The target is the bleomycin resistance protein from the Terrabacteria group: MAGIDFTSIAPIIPVRDLDVALARYRQLGFDARAYQGPNRYGFVDRGRASIHLAEWAEHDPLSTSSSVYLYVTDADALYAEWQMVQARENLGGHLHSPHDTPYGLREFAYVDPDGTLHRVGSPLARR

The starting antibody Fv, with heavy (HC) and light (LC) chains each numbered sequentially, is: VH: EVKLVESGGGLVKPGGSLKLSCAASGFTVNDYTMSWVRQTPEKRLEWVATIEKDGSEKYSLDSVKGRFTFFRDNARNTLYLQMSSLRSEDTAMYFCSRGKGFVPFHYWGQGTLVTVSS VL: DVLMTQTPLSLPVGLGDQASISCRSSQSVLDDDFIYKFEWYLQKPGQSPKLLIYKGFMRASGVPDRFSGSGSGTDFTLKISRVEAEDLGVYYCFQNFDLPYTFGGGTKLEIK

Predicted complex (target, then binder):
């Protein structure tokens, strides 16, 4: 069989209100835009990270375990950026401060109002 | 419409026995985590027992172990709490609840009163 | 056992006031997946308890946005930005992180 290269992946995340979710991702520094077709669907990009949003009005954050892991160059710097956004814009959701992990990453987390966990990690600095 | 109806409460003497029922409609009890929670006369809430969906695991408050048995009857779509060796501190309003996702008490019944008194 | 300590025990407020209720757990209730196994329940007079807040900060379906949950570590707060008459009752915090599952002692919200 000829080798088929996988070129990228974009997780598709449920959101209850697409316009609200797109605005939130824009505040978090993503390029966020609605699909121009009949489906309520969104595209969210920052650097090489791509996320898609599917609107589902009956989505229940109580039951969701939706999550993504975002590898970034500097988790502390991104945390500081998002902390300022949360203070200024009242984003909703919950932002957890960075910590060192046993698996070699400096990591923080953001859980949005739709219940999606965004774990964010960068290589742990040697100390 | 999700509905939980508790019954079987009443006045009983210490050492006595009572069987509580929780009749469910609008959903299948075997598909959900189900729990008993009680409220004392002092209005304190106390978790009593939980049975996981599919009935594979059960948990209960240590003070009721050996005295209370809880189970579901899937054919009747009903949760039961069999209480024995009742004590005055078991006096409470007993609620049945249905869990959903990570929440054990998403929906509550109206309760049935158990009074343990001489 | 995880002890859940609520303060105050009674909170008289005027209609339209902000209200704030605290709950402290004797240990962390945050799991490995960043889920707070922590809820707030409201029991209105003559009613069964109802879920208000789950996962520490998420409003349950139908709960007005004047209710907000917050917290970190072992300290949790429920705020009501503008109290209405329908908000009266007893508020309970609850954890299901570790057995036995435990409630706080309750905070009665009442009009002064």
């Amino acid at each position: 069989m000829a080798g088929i290269d996988f070129t990228s992946i974009a997780p598709i995340i449920p959101v209850r209100d697409l316009d609200v979710a797109l605005a939130r991702y824009r505040q978090l520094g993503f390029d966020a835009r609605a699909y121009q077709g009949p489906n309520r669907y969104g595209f969210v990009d920052r650097g090489r990270a791509s996320i898609h949003l599917a609107e589902w009005a009956e989505h229940d954050p109580l039951s969701t375990s939706s999550s993504v892991y975002l590898y970034v160059t500097d988790a502390d710097a991104l945390y500081a950026e998002w902390q300022m956004v949360q203070a200024r814009e009242n984003l909703g959701g919950h932002l957890h401060s960075p910590h060192d992990t046993p698996y070699g990453l400096r990591e923080f987390a953001y859980v949005d109002p739709d219940g999606t966990l965004h774990r964010v990690g960068s290589p742990l600095a040697r100390r | 419409e999700v509905k939980l109806v508790e019954s079987g409460g009443g006045l009983v003497k210490p050492g006595g026995s009572l069987k509580l029922s929780c009749a469910a409609s609008g959903f299948t009890v075997n598909d959900y985590t189900m729990s008993w929670v009680r409220q004392t006369p002092e209005k304190r809430l106390e978790w009593v027992a939980t049975i996981e969906k599919d009935g594979s695991e059960k948990y209960s408050l240590d003070s009721v172990k050996g005295r209370f048995t809880f189970f579901r009857d899937n054919a009747r779509n009903t949760l039961y709490l069999q209480m024995s060796s009742l004590r005055s501190e078991d006096t409470a309003m007993y609620f049945c609840s249905r869990g959903k996702g990570f929440v054990p008490f998403h929906y509550w019944g109206q309760g049935t009163l158990v009074t343990v008194s001489s | 056992d995880v002890l859940m300590t609520q303060t105050p025990l009674s909170l008289p407020v005027g209609l339209g006031d902000q209200a704030s209720i605290s709950c402290r757990s004797s240990q962390s209730v945050l799991d490995d997946d960043f889920i707070y196994k922590f809820e707030w329940y409201l029991q209105k007079p003559g009613q069964s308890p109802k879920l208000l807040i789950y996962k520490g900060f998420m409003r349950a379906s139908g709960v007005p946005d004047r209710f907000s949950g917050s917290g970190s570590g072992t300290d949790f707060t429920l705020k009501i930005s503008r109290v209405e008459a329908e908000d009266l009752g007893v508020y309970y915090c609850f954890q299901n992180f570790d057995l036995p599952y435990t409630f706080g002692g309750g905070t009665k919200l009442e009009i002064k």

All structures and outcomes here are computed predictions, not experimental measurements.

The first round makes LC Tyr36Phe + Met58Phe. Tyr36, in CDR-L1, lies against target His94 and His96, while Met58, in CDR-L2, rests on target Pro61 and Pro113. The pair is predicted to stabilize the complex and becomes the running best. LC Phe36 keeps both histidines, LC Phe58 adds target Val111 and Gly115 to the prolines, and LC Asp32 gains a backbone hydrogen bond to target Arg119. A ring at 58 may cover this largely nonpolar patch more fully, but the credit cannot be assigned to either replacement alone.

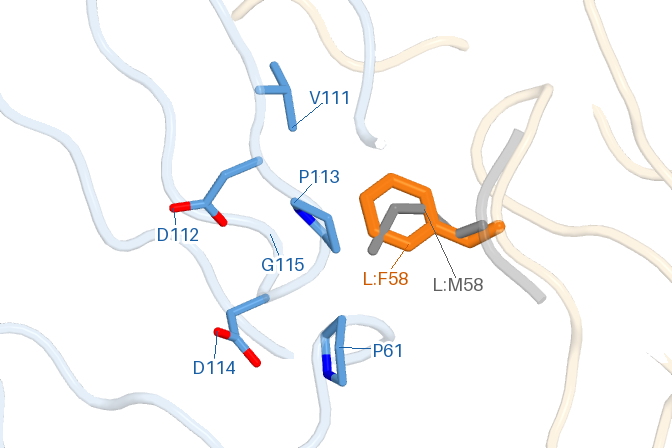
LC Met58Phe beside target Pro61, Val111, Pro113 and Gly115, with the old side chain gray, the new one orange and the target residues blue. Each close-up shows one of several predicted models, with close polar atoms joined by dashes; the text follows the consensus of the predictions, so the two can differ.

Next comes HC Gly101Leu, at a CDR-H3 glycine that only grazes target Leu62 and Ser63. It scores far below the running best and is dropped. The antibody can no longer be placed confidently, so there are no new contacts to read. The loop may lack room for a side chain, or need a backbone conformation that glycine adopts most easily.

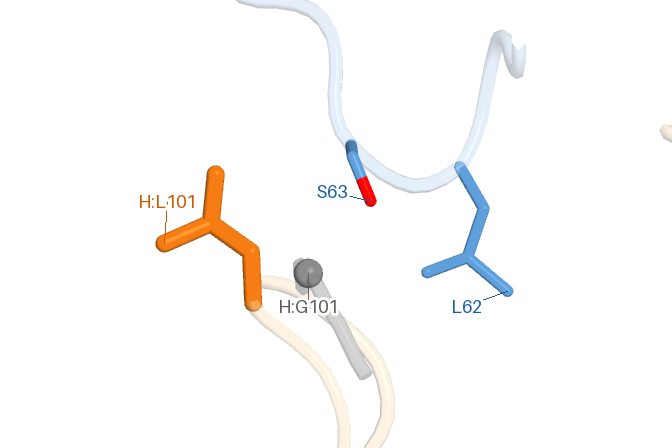
HC Gly101Leu with target Leu62 and Ser63.

LC Phe36Ser replaces the ring lying against target His94 and His96 with a small polar group. The design ranks worse, and phenylalanine stays. Serine makes no consistent contact with the target, probably because it is too short to reach the histidine rings.

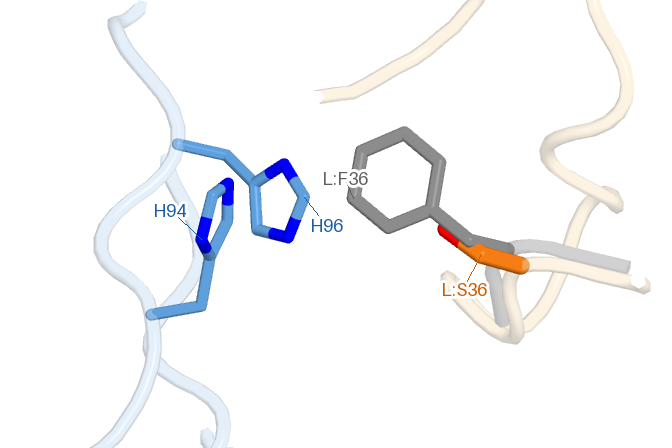
LC Phe36Ser with target His94 and His96.

LC Asp32Asn removes a charge from the CDR-L1 residue whose backbone bonds to target Arg119. It ranks about level with the running best and is not kept. The hydrogen bond survives, as one would expect of a main-chain contact. Neighboring LC Asp33 also gains a salt bridge to that arginine, without any evident net benefit.

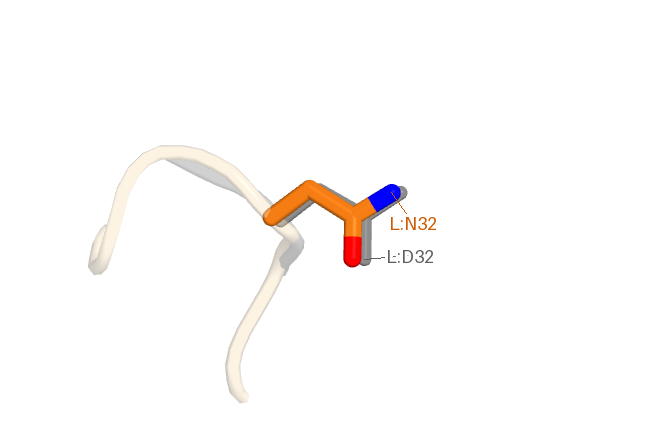
LC Asp32Asn, with no target residue near enough to be drawn.

The fifth round tries LC Lys55Trp in CDR-L2, where the lysine hydrogen bonds to the backbone of target Pro61 and Thr64. The replacement is predicted to destabilize the complex severely and is discarded. No reliable binding geometry emerges. Losing the hydrogen bonds and forcing a rigid indole against the target backbone are both possible causes, which this round alone cannot separate.

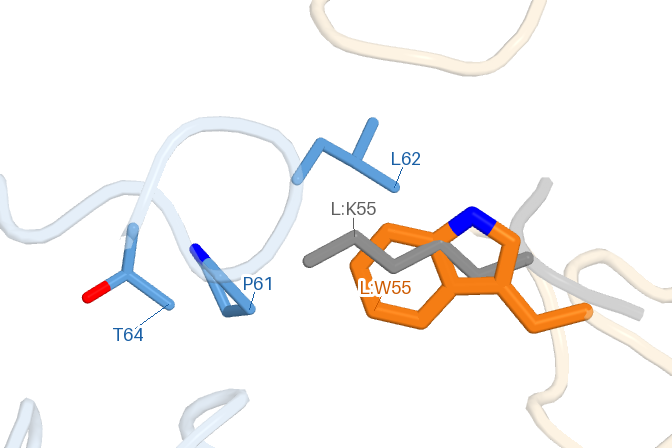
LC Lys55Trp with target Pro61, Leu62 and Thr64.

LC Leu30Ile moves the branch point of a CDR-L1 side chain that touches target His96. It scores below the running best, so leucine remains. Isoleucine still reaches the histidine, but the backbone bond from LC Asp32 to target Arg119 disappears. Branching closer to the main chain may shift the loop, even though size and hydrophobicity hardly change.

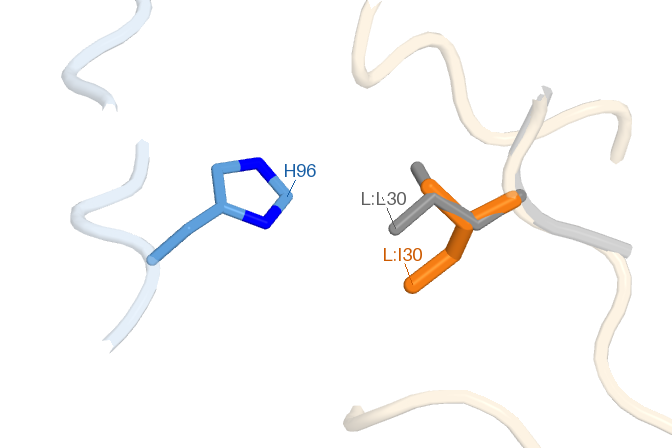
LC Leu30Ile with target His96.

HC Gly101Trp puts a large aromatic group on the glycine that skims target Leu62 and Ser63. It ranks far worse, and glycine is retained. As with leucine, the complex has no dependable modelled arrangement. Similar results from aliphatic and aromatic groups suggest a limit on space or backbone geometry, although small side chains are untested.

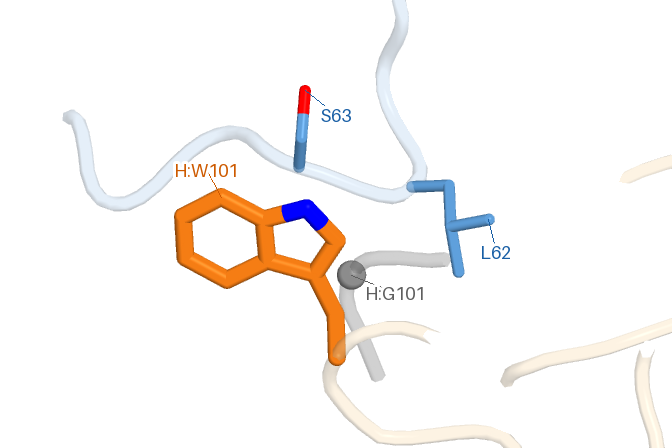
HC Gly101Trp with target Leu62 and Ser63.

LC Phe34Tyr adds a hydroxyl to the CDR-L1 ring seated among target His96, Ala109, Leu117 and Arg119. It scores above the running best and takes its place. Tyrosine keeps those contacts, touches target His99 and hydrogen bonds to target Glu107, while LC Asp33 forms a salt bridge with target Arg119. That bridge also appeared with LC Asp32Asn and brought no gain, so the likelier explanation is the tyrosine itself, which offers a donor to the carboxylate while preserving the ring's packing.

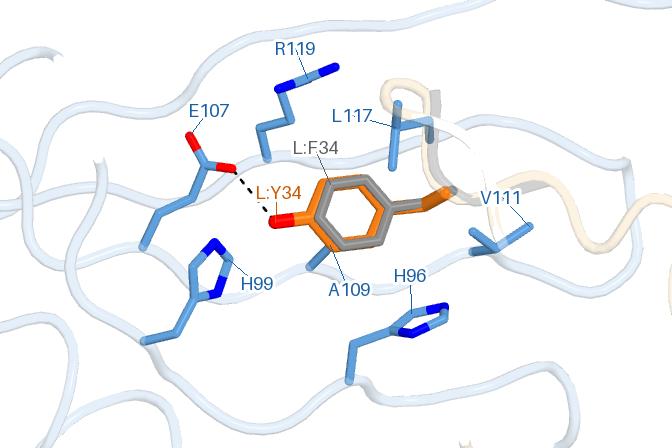
LC Phe34Tyr with target His96, His99, Glu107, Ala109, Leu117 and Arg119.

LC Tyr34Leu then exchanges that ring, with its broad packing and its bond to target Glu107, for a shorter aliphatic group. The design ranks far worse and is set aside. Leucine holds only target Leu117 and Arg119, and the LC Asp33 salt bridge goes. A new contact between HC Phe102 and target Ser65 does not compensate. Hydrophobicity alone seems insufficient where a ring can span the distance to the histidines.

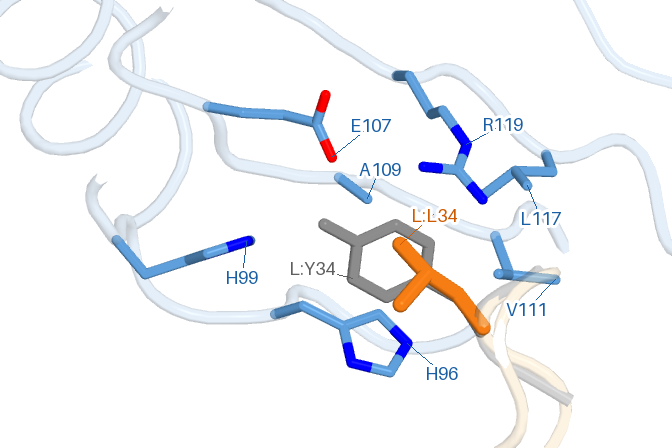
LC Tyr34Leu with target His96, His99, Glu107, Ala109, Leu117 and Arg119.

The tenth round makes LC Tyr54Trp. This framework tyrosine leans on target Pro61 and Leu62 and hydrogen bonds to the latter's backbone. The replacement is predicted to destabilize the complex and is not carried forward. Tryptophan keeps the packing but loses the bond. Elsewhere, LC Leu30 leaves target His96, LC Lys55 loses its bond to target Pro61, and LC Phe57 leaves target Val111. In exchange, HC Phe102 gains packing and a backbone bond with target Leu62, and LC Phe58 reaches target Gly93. Such scattered changes suggest that the larger ring shifts how the whole antibody sits.

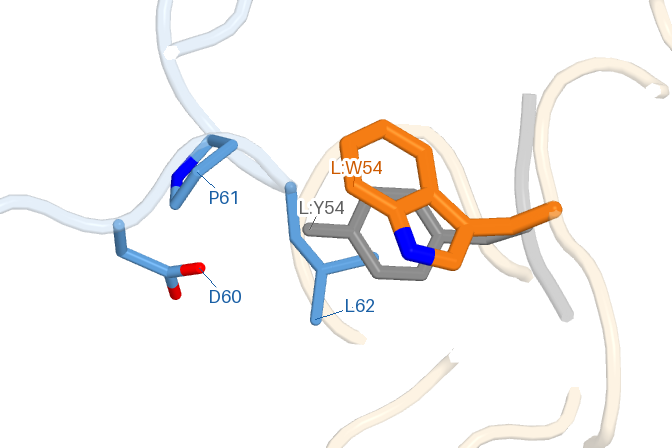
LC Tyr54Trp with target Asp60, Pro61 and Leu62.

LC Tyr34Thr + Tyr54Ile replaces two tyrosines, the first bonded to target Glu107 and the second to the backbone of target Leu62. The pair scores far below the running best, and both tyrosines stay. No trustworthy docking remains. Removing ring packing and hydrogen bonds from two patches at once is a plausible cause, though each replacement's share is unknown.

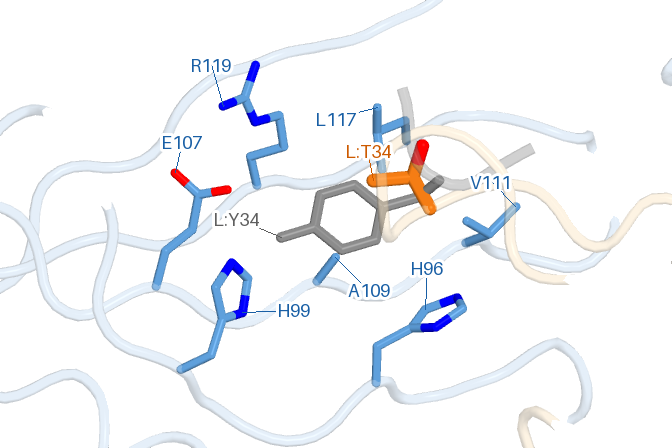
LC Tyr34Thr with target His96, His99, Glu107, Ala109, Leu117 and Arg119.

LC Phe36Trp + Phe58Met enlarges the ring on target His94 and His96 and restores methionine where phenylalanine covers target Pro61, Val111, Pro113 and Gly115. The ranking is essentially unchanged, and the running best stands. LC Trp36 contacts the same histidines, while LC Met58 reaches only the prolines. Either the extra coverage at 58 matters little, or the larger ring at 36 offsets its loss.

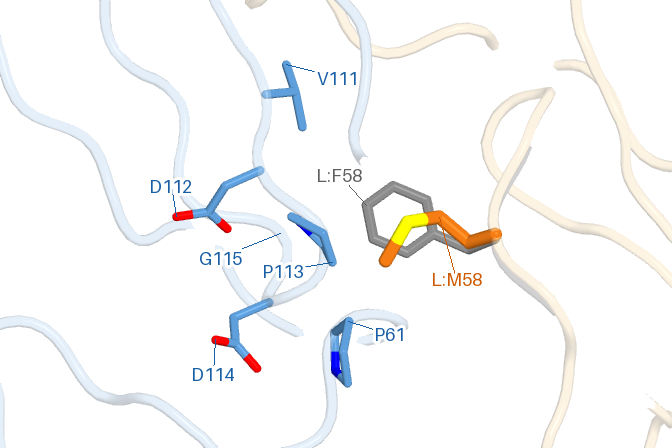
LC Phe58Met with target Pro61, Val111, Pro113 and Gly115.

LC Tyr34Phe + Phe57Ile removes the hydroxyl bonded to target Glu107 and the CDR-L2 ring lying over target Gly93, His94 and Val111. This design ranks worse and is dropped. LC Phe34 loses target Glu107 and His99, and LC Ile57 retains only target Gly93. HC Lys100 also loses its salt bridge to target Asp60, and LC Phe58 leaves target Val111, although HC Phe102 gains contacts along target Leu62 to Thr64. Undoing the earlier gain at 34 probably explains some of the decline, leaving the cost at 57 uncertain.

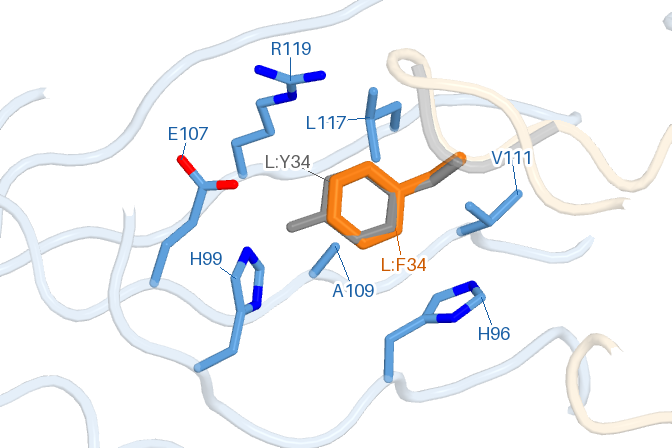
LC Tyr34Phe with target His96, His99, Glu107, Ala109, Leu117 and Arg119.

LC Tyr34Arg introduces a positive charge where the tyrosine bonds to target Glu107 and lies against target Leu117, Arg119 and their neighbors. It is predicted to destabilize the complex greatly, so tyrosine remains. The prediction settles on no convincing placement. Arginine could in principle pair with the glutamate, but it probably fits the ring's site poorly and may be repelled by the target's own arginine.

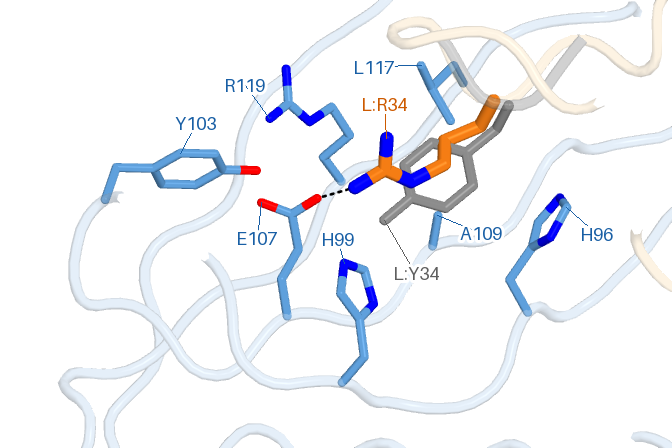
LC Tyr34Arg with target His96, His99, Tyr103, Glu107, Leu117 and Arg119.

HC His106Tyr alters a CDR-H3 residue in only glancing contact with target Leu62. It scores about the same as the running best and is not adopted. Tyrosine does settle against the leucine, but HC Lys100, HC Val103 and LC Tyr54 already touch that residue, so further coverage may add little.

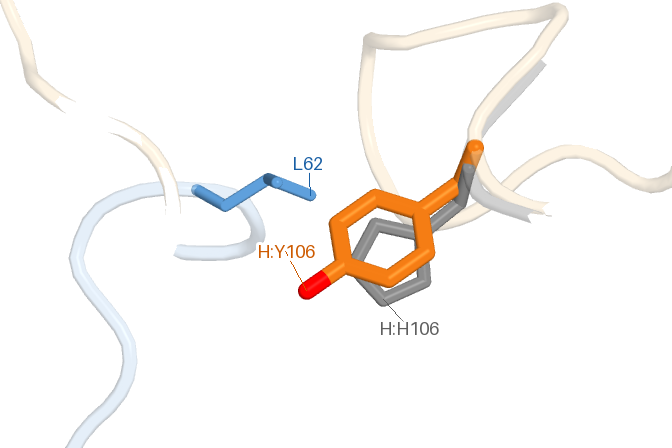
HC His106Tyr with target Leu62.

LC Lys55Gly removes the side chain that bonds to the backbone of target Pro61 and Thor64. The design ranks on a par with the running best, which keeps its lysine. Glycine has no lasting target contact, and LC Tyr54 loses both its packing against target Pro61 and its bond to target Leu62, while HC Phe102 gains contact with that leucine. These hydrogen bonds appear dispensable or replaceable, which makes bulk the likelier problem with tryptophan at 55.

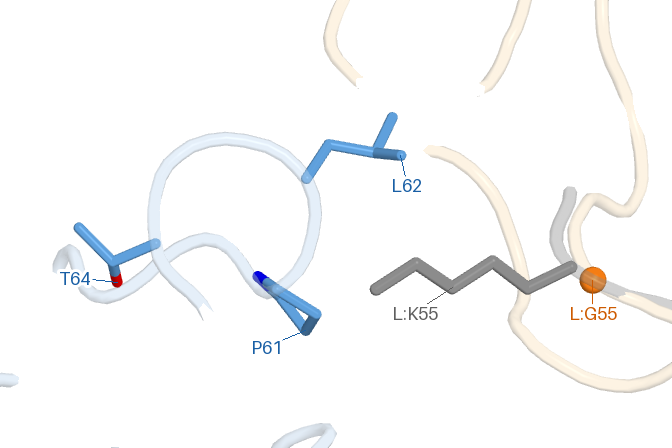
LC Lys55Gly with target Pro61, Leu62 and Thr64.

The best design overall is the one from the eighth round, carrying LC Phe34Tyr + Tyr36Phe + Met58Phe. It ranks far better than the start, and its interface is predicted with moderate confidence.

Its sequence is: VH: EVKLVESGGGLVKPGGSLKLSCAASGFTVNDYTMSWVRQTPEKRLEWVATIEKDGSEKYSLDSVKGRFTFFRDNARNTLYLQMSSLRSEDTAMYFCSRGKGFVPFHYWGQGTLVTVSS VL: DVLMTQTPLSLPVGLGDQASISCRSSQSVLDDDYIFKFEWYLQKPGQSPKLLIYKGFFRASGVPDRFSGSGSGTDFTLKISRVEAEDLGVYYCFQNFDLPYTFGGGTKLEIK

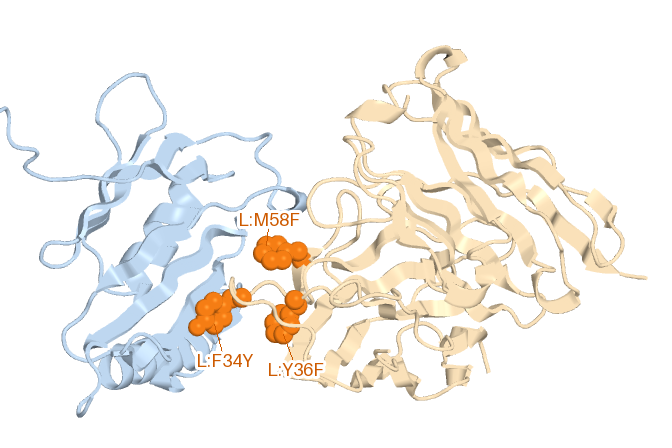
The whole final complex, with the target pale blue, the antibody pale orange and the side chains that differ from the start as orange spheres.

Against this target, the predictions favor an aromatic light-chain surface. The clearest preference is tyrosine at LC 34, packing among target His96, His99, Ala109, Leu117 and Arg119 and bonding to Glu107. Phenylalanine ranks lower there, and leucine and arginine far lower. LC 36 favors a ring over serine against target His94 and His96, and LC 30 favors leucine over isoleucine. Phenylalanines at LC 57 and 58 cover the surface around target Val111, though neither position is tested alone.

Around target Asp60 to Thr64, the favored design keeps LC Tyr54 and HC Val103 against target Leu62, with HC Lys100 pairing with target Asp60. The predictions argue against extra bulk at several nearby positions: tryptophan at LC 54 or 55, and leucine or tryptophan in place of HC Gly101. They favor keeping the rings that already fit and adding a polar group where the target offers it a partner.